# Side-chain replacements in a minibinder against a Lactiplantibacillus prebacteriocin

A helical tyrosine, offering both a broad ring and a hydroxyl group, is the most distinctive residue of this site on the target, a prebacteriocin from Lactiplantibacillus. A 74-residue helical minibinder was taken through a ranked series of variants against it, each compared with the template, meaning the best design up to that point. All structures and binding changes were computed, and none was checked by experiment.

Target sequence: MTKENDIVMVTKLTNQLSVAYKAAEDAEDQDLQALLLKNATALNNDQPYVEVVTALSHDVSEYYIKHHHVSDEVMAIYQSIQADVKAGKVDDKALRRWNLAVGLVMAPVMFGGC

Starting binder: SMKEIIEKALEIYKENNEESYKKFKEIYEDIKNKSPKELSNFMFILVEHAGHEESFDDAYDELDDLYEELKKEL

The predicted pose of the binder on its target:
């Protein structure tokens, strides 16, 4: 069922990235277009959903630090992901760092093989 | 007020990660007199950033609670 949730979440994120990209294009925001395209490409190249969301969050944070602004369409992506995590639709084990925002317990996954 | 809530969040930042605090404090000074929507976006980004950093693990729930309070001001 995690795999089926991944497919649903990947499709949803792909559509959301497309919407945000179109809005960034209409605003002639080249920096935002680039970060959205990078993450959409990673998703289309079958990078795991959690890795793409983590990279997207980092990229948007860097964008925000530079521009002091973030689009409504990007905010909607985060709100949707947060809602899906709270509803248990996202694999919380792999979203550990990001999902401390939604009350997930930190796991030593990074060093588990050491 | 929204500003008071955000300033509490920035104090939590200062207590947990001075480097991150300095970055976001500079941003706050630039946006603090803008619209309530921009203040809300700033607070959301503070909470998202804290979720990616180990230095905020003990403070994260408090930051999230502040964001929920801030949303009531909108």
């Amino acid at each position: 069922m995690t795999k089926e949730n991944d497919i649903v979440m990947v499709t949803k994120l792909t559509n959301q990235l497309s919407v945000a990209y179109k809005a960034a294009e209409d605003a002639e925001d080249q920096d935002l277009q680039a970060l959205l395209l990078k993450n959409a490409t990673a998703l289309n190249n079958d990078q795991p959903y959690v890795e793409v969301v983590t990279a997207l969050s980092h990229d948007v944070s860097e964008y925000y630090i530079k521009h002091h602004h973030v689009s409504d369409e990007v905010m909607a992506i985060y709100q949707s992901i947060q809602a899906d995590v709270k509803a248990g639709k996202v694999d919380d084990k792999a979203l550990r760092r990001w999902n401390l925002a939604v009350g997930l317990v930190m796991a030593p996954v990074m060093f588990g093989g050491c | 007020s929204m500003k008071e809530i955000i300033e509490k969040a920035l104090e939590i930042y200062k207590e947990n990660n001075e480097e991150s605090y300095k970055k976001f404090k500079e941003i706050y000074e630039d946006i603090k007199n803008k619209s309530p929507k921009e203040l809300s976006n700033f607070m959301f980004i503070l909470v998202e950033h804290a979720g990616h950093e180990e230095s905020f693990d003990d403070a994260y729930d408090e930051l999230d609670d502040l964001y929920e309070e801030l949303k009531k001001e909108l």

In the starting model, Phe24, Ile27 and Asp30 on binder helix 2 covered a target patch formed by Tyr64, Ile65 and His68. On binder helix 3, Phe42 and Ile45 met the same tyrosine, while Asn41 and Phe44 lay against target Met75. Toward opposite ends of that helix, Lys37 paired with target Asp72 and His52 reached target Thr54 and Ser57.

## 1. K37L

The K37L variant was predicted to leave the binder far less able to bind the target. Binder Lys37 had formed a salt bridge with target Asp72, and with leucine there the binder could not be placed reliably. Leucine has no charge to offer a carboxylate, which suggested that the pairing was an important anchor. The template stayed as it was.

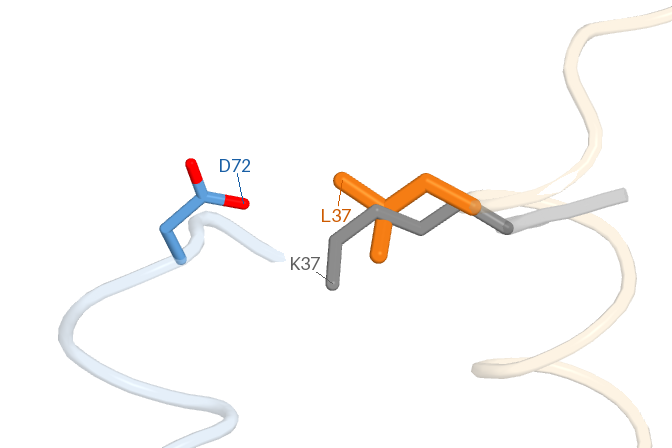
K37L beside target Asp72, with the old side chain in gray, the new one in orange and the target residue in blue. Dashes in these pictures mark polar contacts in a single prediction; the text counts only contacts that most of the models share.

## 2. D30Y and G51Y

For predicted binding, D30Y with G51Y was strongly detrimental. Binder Asp30 had rested against target His68 and hydrogen-bonded to it, whereas Gly51 on binder helix 3 had no consistent partner. The variant gave no dependable complex and was dropped. Either losing the hydrogen bond or forcing a large ring into a glycine's space could have been responsible.

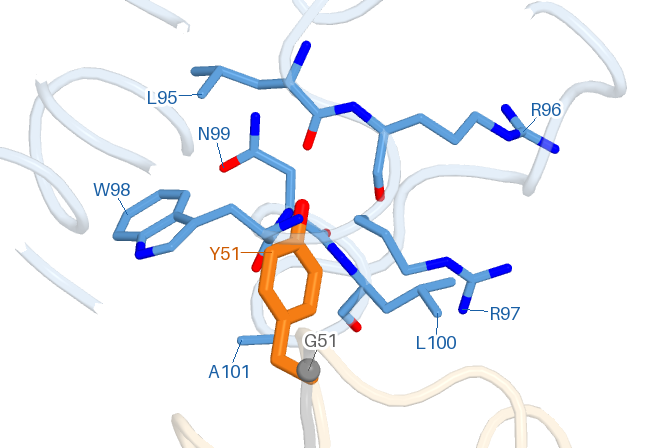
G51Y, with the variant overlaid on the earlier design's pose, near target residues Leu95 through Ala101.

## 3. N41D and F44Y

With N41D and F44Y, the design was likely a poorer binder than the template, and it was set aside. Binder Asn41 had touched target Val70 and Met75, and binder Phe44 had lain against target Met75 and Tyr78. The new arrangement was too uncertain to read. A charge beside nonpolar side chains may have been costly, but its effect could not be separated from that of the added hydroxyl.

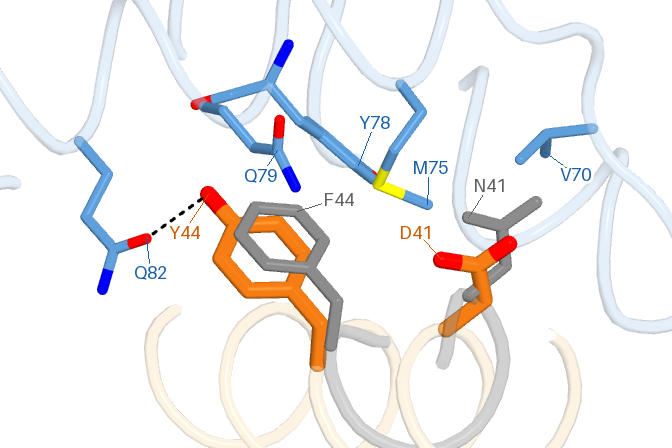
F44Y and N41D with target Val70, Met75, Tyr78, Gln79 and Gln82.

## 4. K37H and E38Y

The variant carrying K37H and E38Y was expected to be much less able to bind. It gave up the lysine that paired with target Asp72, along with binder Glu38, which had only grazed target Tyr64. No convincing binding mode emerged, and neither replacement was kept. Histidine is shorter than lysine and mostly uncharged at neutral pH, so a lost salt bridge was again plausible, although the new tyrosine may have contributed.

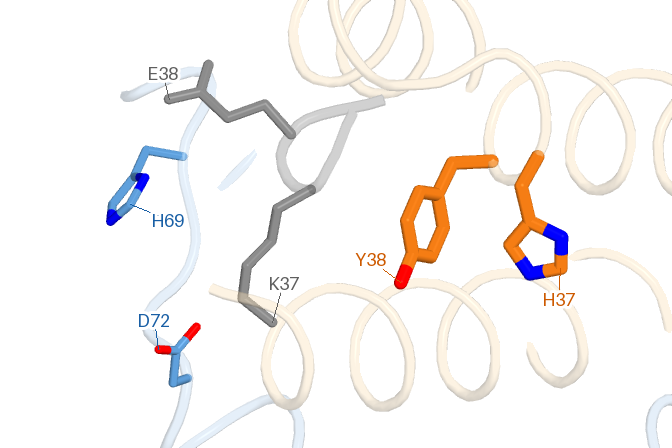
K37H and E38Y, overlaid on the earlier design's pose, near target His69 and Asp72.

## 5. E54P

E54P was computed to be beneficial for binding, and this variant became the template. Neither glutamate nor proline at this binder loop position held a steady contact with the target. Elsewhere, binder Lys23 came to rest on target Ile65, and binder Glu48 gained a hydrogen bond to target Gln82. Proline restricts the backbone, so it may have helped indirectly by settling the loop after helix 3.

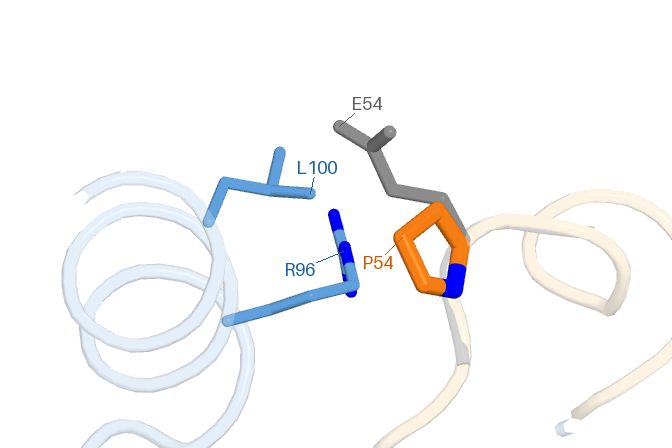
E54P, with the old binder overlaid on the new pose, near target Arg96 and Leu100.

## 6. I27V

I27V likely made a better binder than the template and was carried forward. Valine on binder helix 2 touched target Tyr64, Ile65 and His68, just as isoleucine had, while the hydrogen bond from binder Glu48 to target Gln82 disappeared. The smaller branched side chain may have fitted more comfortably, but the contacts did not explain the gain.

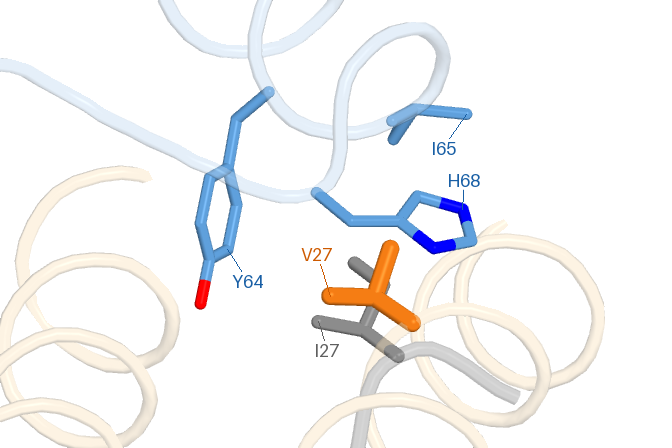
I27V against target Tyr64, Ile65 and His68.

## 7. H52N and D57E

Together, H52N and D57E were predicted to leave the binder about as able to bind as before, so the template was unchanged. Binder His52 had leaned on target Ser57, and asparagine hydrogen-bonded to that serine instead. Position 57, on binder helix 4, had no lasting contact with either side chain, and binder Glu48 regained its bond to target Gln82. A neutral polar substitute for His52 seemed tolerable in this setting.

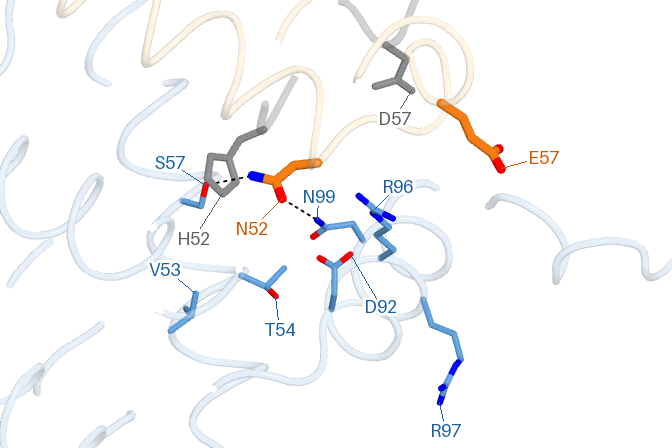
H52N and D57E with target residues including Val53, Thr54, Ser57 and Arg96.

## 8. E53D

For modelled binding, E53D was neutral, and it was not adopted. This binder loop residue had no regular target partner before or after, and the replacement preserved its charge. Binder Phe24 lost contact with target Tyr64, and binder Lys71 came near the like charge of target Lys86, with no evident net cost.

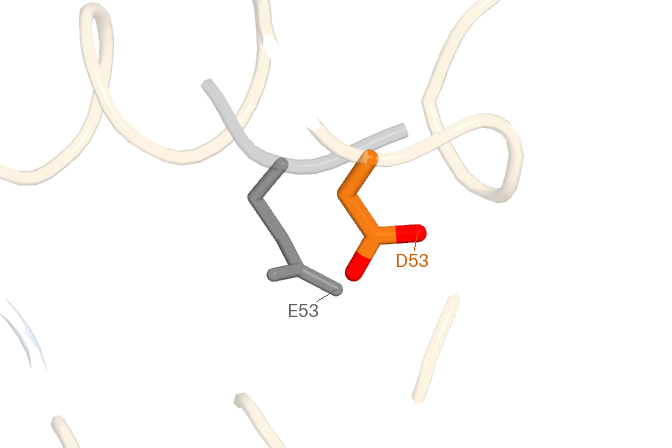
E53D in the binder, with no target residue close enough to be drawn.

## 9. K37Y and H52E

K37Y with H52E likely gave a far poorer binder than the template. Binder Lys37 had paired with target Asp72 and binder His52 had touched target Ser57, but the variant found no trustworthy position and was discarded. The result matched the other losses of Lys37, though the new acid at position 52 could also have been harmful.

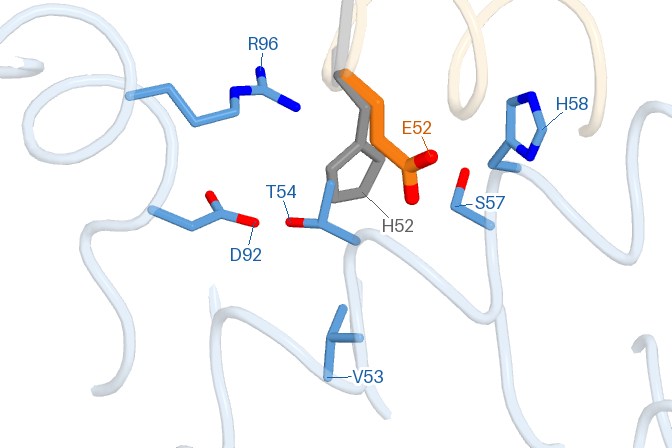
H52E, overlaid on the earlier design's pose, near target residues including Val53, Thr54, Ser57 and His58.

## 10. N41L

The N41L variant was computed to be far less able to bind and was not kept. Binder Asn41 had sat against target Met75, whereas leucine met target Tyr64 in a shifted complex. Binder Ile45 picked up target Ser61, but binder Phe24 left target Tyr64, binder Phe44 left target Met75, and the salt bridge to target Asp72 broke. The more hydrophobic side chain apparently favored a different seating at the expense of existing contacts.

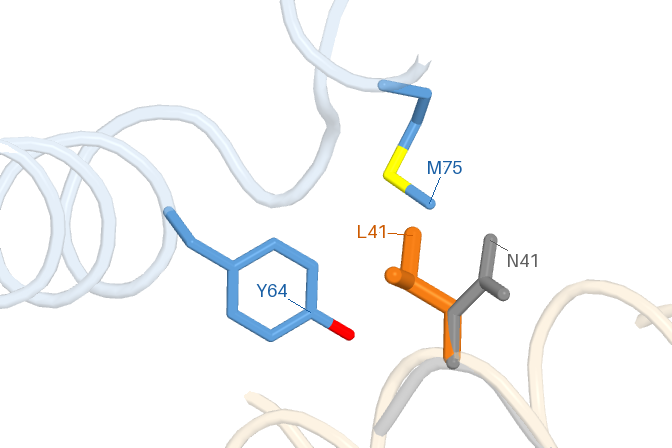
N41L, with the old binder overlaid on the new pose, beside target Tyr64 and Met75.

## 11. K23L and E48K

The combination of K23L and E48K was severely detrimental to predicted binding, and the template stood. Binder Lys23 had touched target Ile65, while binder Glu48 had hydrogen-bonded to target Ser57 and lain along target Tyr78. The binder moved, bringing its Leu23 to target Leu100 and its Lys48 to target Val105. Binder Phe24 lost target Tyr64, and binder Phe44 lost target Gln79 and Gln82. The charge reversal may have upset the seating, but neither replacement was tested alone.

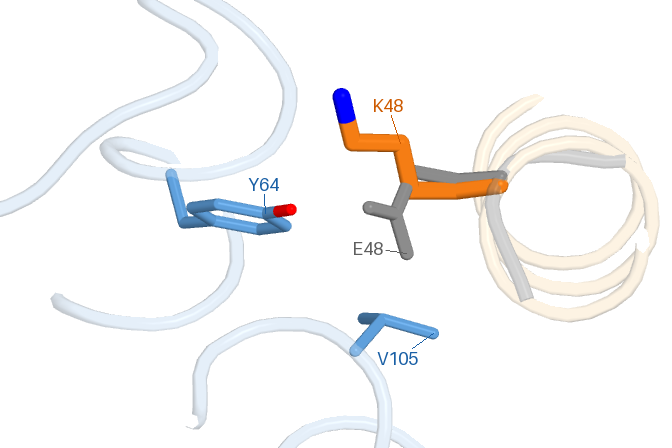
E48K, with the old binder overlaid on the new pose, alongside target Tyr64 and Val105.

## 12. F42D

F42D likely produced a much poorer binder than the template and was rejected. The ring of binder Phe42 had rested on target Tyr64, and with aspartate no well-defined complex was obtained. A short, charged side chain probably could not cover the tyrosine and would have been costly to remove from water.

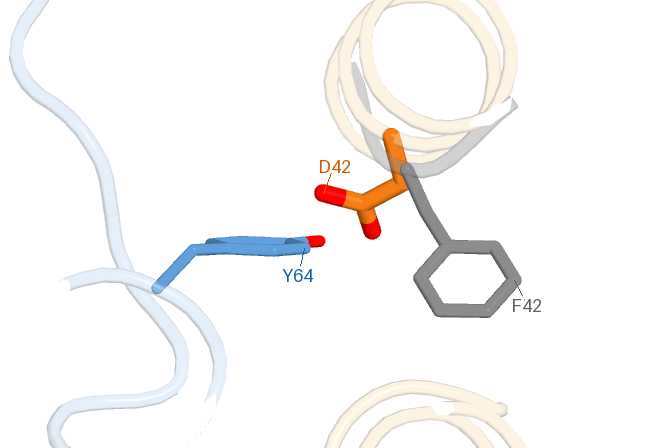
F42D, overlaid on the earlier design's pose, beside target Tyr64.

## 13. F42H and F44N

The variant with F42H and F44N was predicted to be far better able to bind, and it became the template. Binder His42 kept a ring against target Tyr64 and added a hydrogen bond to it. Binder Phe44 had spread across target Met75, Tyr78, Gln79 and Gln82, whereas asparagine retained Met75 and hydrogen-bonded to Gln82.

Further along helix 3, binder Glu48 also bonded to target Gln82, binder His49 met target Ser61, and binder His52 reached target Val53. The helix may have seated more closely, although this variant alone could not show which replacement mattered.

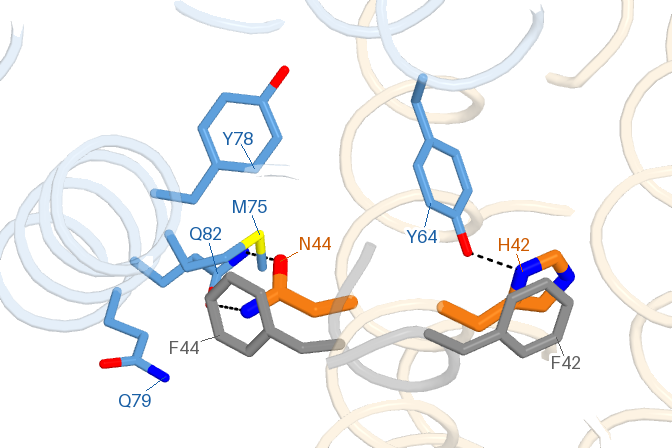
F44N and F42H with target Tyr64, Met75, Tyr78, Gln79 and Gln82.

## 14. H42F

The reversal H42F was neutral for computed binding, so the template kept His42. Phenylalanine still lay against target Tyr64 without the hydrogen bond, while binder Pro54 and Asp57 lost contact with target Trp98. Because either ring served, F44N probably supplied most of the preceding gain. A small amide seemed to suit the partly polar surface around target Gln82 better than a bulky ring did.

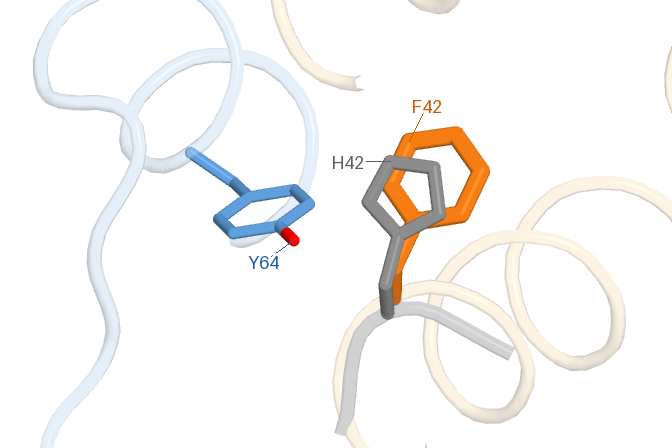
H42F beside target Tyr64.

## 15. E53K

With E53K, the design was likely a far poorer binder than the template, and it went no further. By this stage binder Glu53 was hydrogen-bonded to target His58, and lysine found no stable partner. The binder shifted, separating its His49 from target Ser61 and its His52 from target Val53. Given that aspartate had been tolerated earlier, this loop position appeared to prefer a negative charge to a positive one.

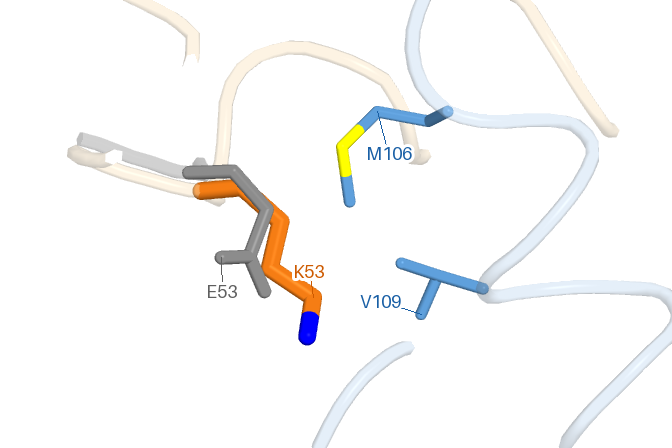
E53K, with the old binder overlaid on the new pose, near target Met106 and Val109.

## 16. D57A

The D57A variant was expected to bind about as well as the template and was not carried forward. Binder Asp57 had both touched and hydrogen-bonded to target Trp98, and alanine kept only the packing. The backbone at binder Ala50 and Gly51 gained hydrogen bonds to that tryptophan, and binder Asn44 reached target Tyr78. These additions may have offset the loss.

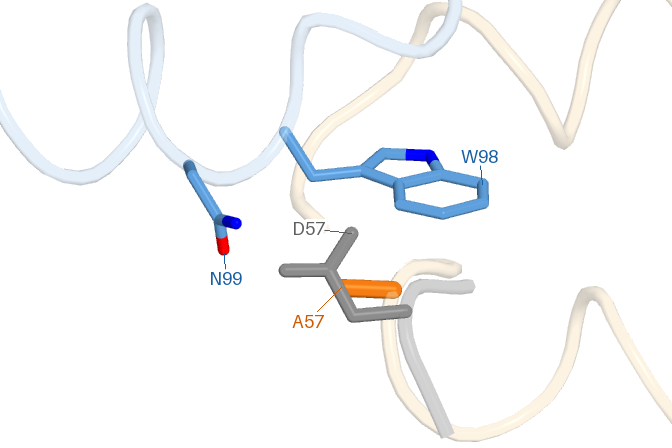
D57A with target Trp98 and Asn99.

## 17. H52F

For predicted binding, H52F was highly detrimental, and the histidine was retained. Binder His52 had nestled among target Val53, Thr54, Ser57 and Leu95, hydrogen-bonding to Thr54 and, through its backbone, to target His58. Phenylalanine traded target Leu95 for Trp98 and made neither bond, while binder Pro54 and Asp57 came away from that tryptophan. A ring without polar atoms was apparently not enough here.

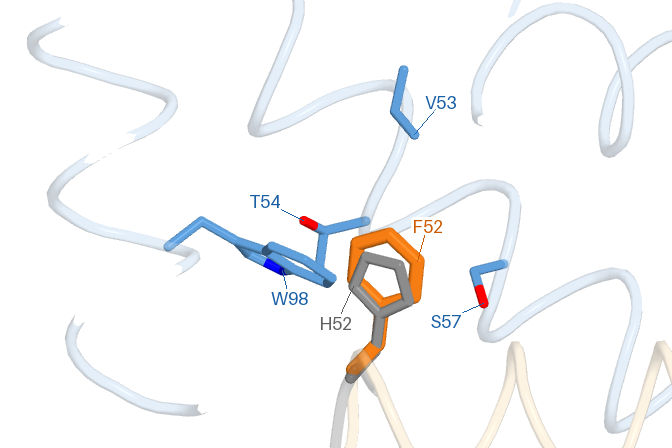
H52F, with the old binder overlaid on the new pose, among target Val53, Thr54, Ser57 and Trp98.

## 18. H52E

H52E alone likely made a much poorer binder than the template and was also dropped. Glutamate touched target Thr54 and Ser57 and hydrogen-bonded to the backbone of target His58, but it lacked histidine's contacts with target Val53 and Leu95 and its bond to Thr54. Binder His49 lost target Ser61, and binder Glu53 lost target His58, although binder Asp57 gained a backbone hydrogen bond to target Arg96. Since asparagine had been tolerated on an earlier template, the trouble may have been a charge in a partly nonpolar niche, next to the binder's own Glu53.

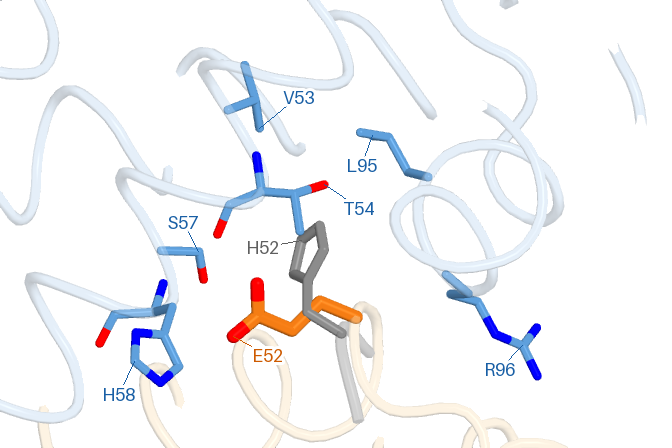
H52E with target Val53, Thr54, Ser57, His58, Leu95 and Arg96.

## The best design and what the target wants

The best design was variant 13, which carried I27V, F42H, F44N and E54P. It was predicted to bind far better than the start, with a confidently modelled interface.

Final binder: SMKEIIEKALEIYKENNEESYKKFKEVYEDIKNKSPKELSNHMNILVEHAGHEPSFDDAYDELDDLYEELKKEL

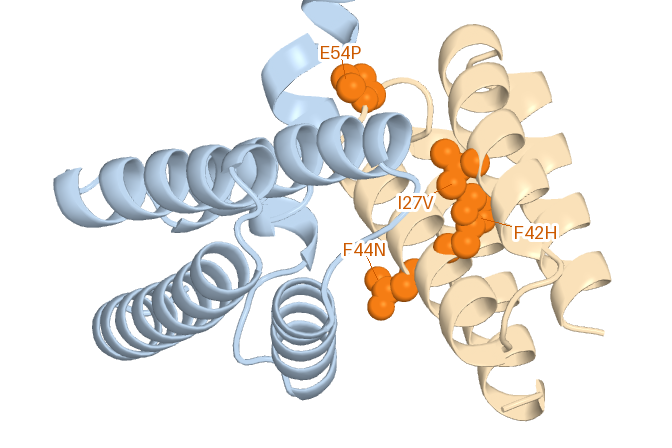
The whole final complex, with the target in pale blue, the binder in pale orange and the side chains that differ from the start as orange spheres.

The predictions favored a binder that covered target Tyr64 and Ile65 with largely nonpolar side chains. Binder Phe24, a compact Val27 and Ile45 did this alongside a ring at position 42, either histidine or phenylalanine. Beside that patch, binder Asp30 bonded to target His68 and binder Lys37 paired with target Asp72. Every variant lacking that lysine fared far worse.

Elsewhere the models favored polar side chains: asparagine at binder positions 41 and 44 against target Met75, with binder Asn44 and Glu48 bonding to target Gln82 and binder His49 to target Ser61. Binder position 52 suited an uncharged hydrogen-bonding residue such as histidine, followed in the loop by an acid at 53 and proline at 54. Binder position 57, beside target Trp98, was more forgiving.

On the binder, the predictions argued against leucine at 41, aspartate at 42, a bulky ring at 44, phenylalanine or glutamate at 52, and lysine at 53. The tyrosines at 30, 38 and 51, leucine at 23, aspartate at 41 and lysine at 48 were also suspect, but each appeared only in a double replacement.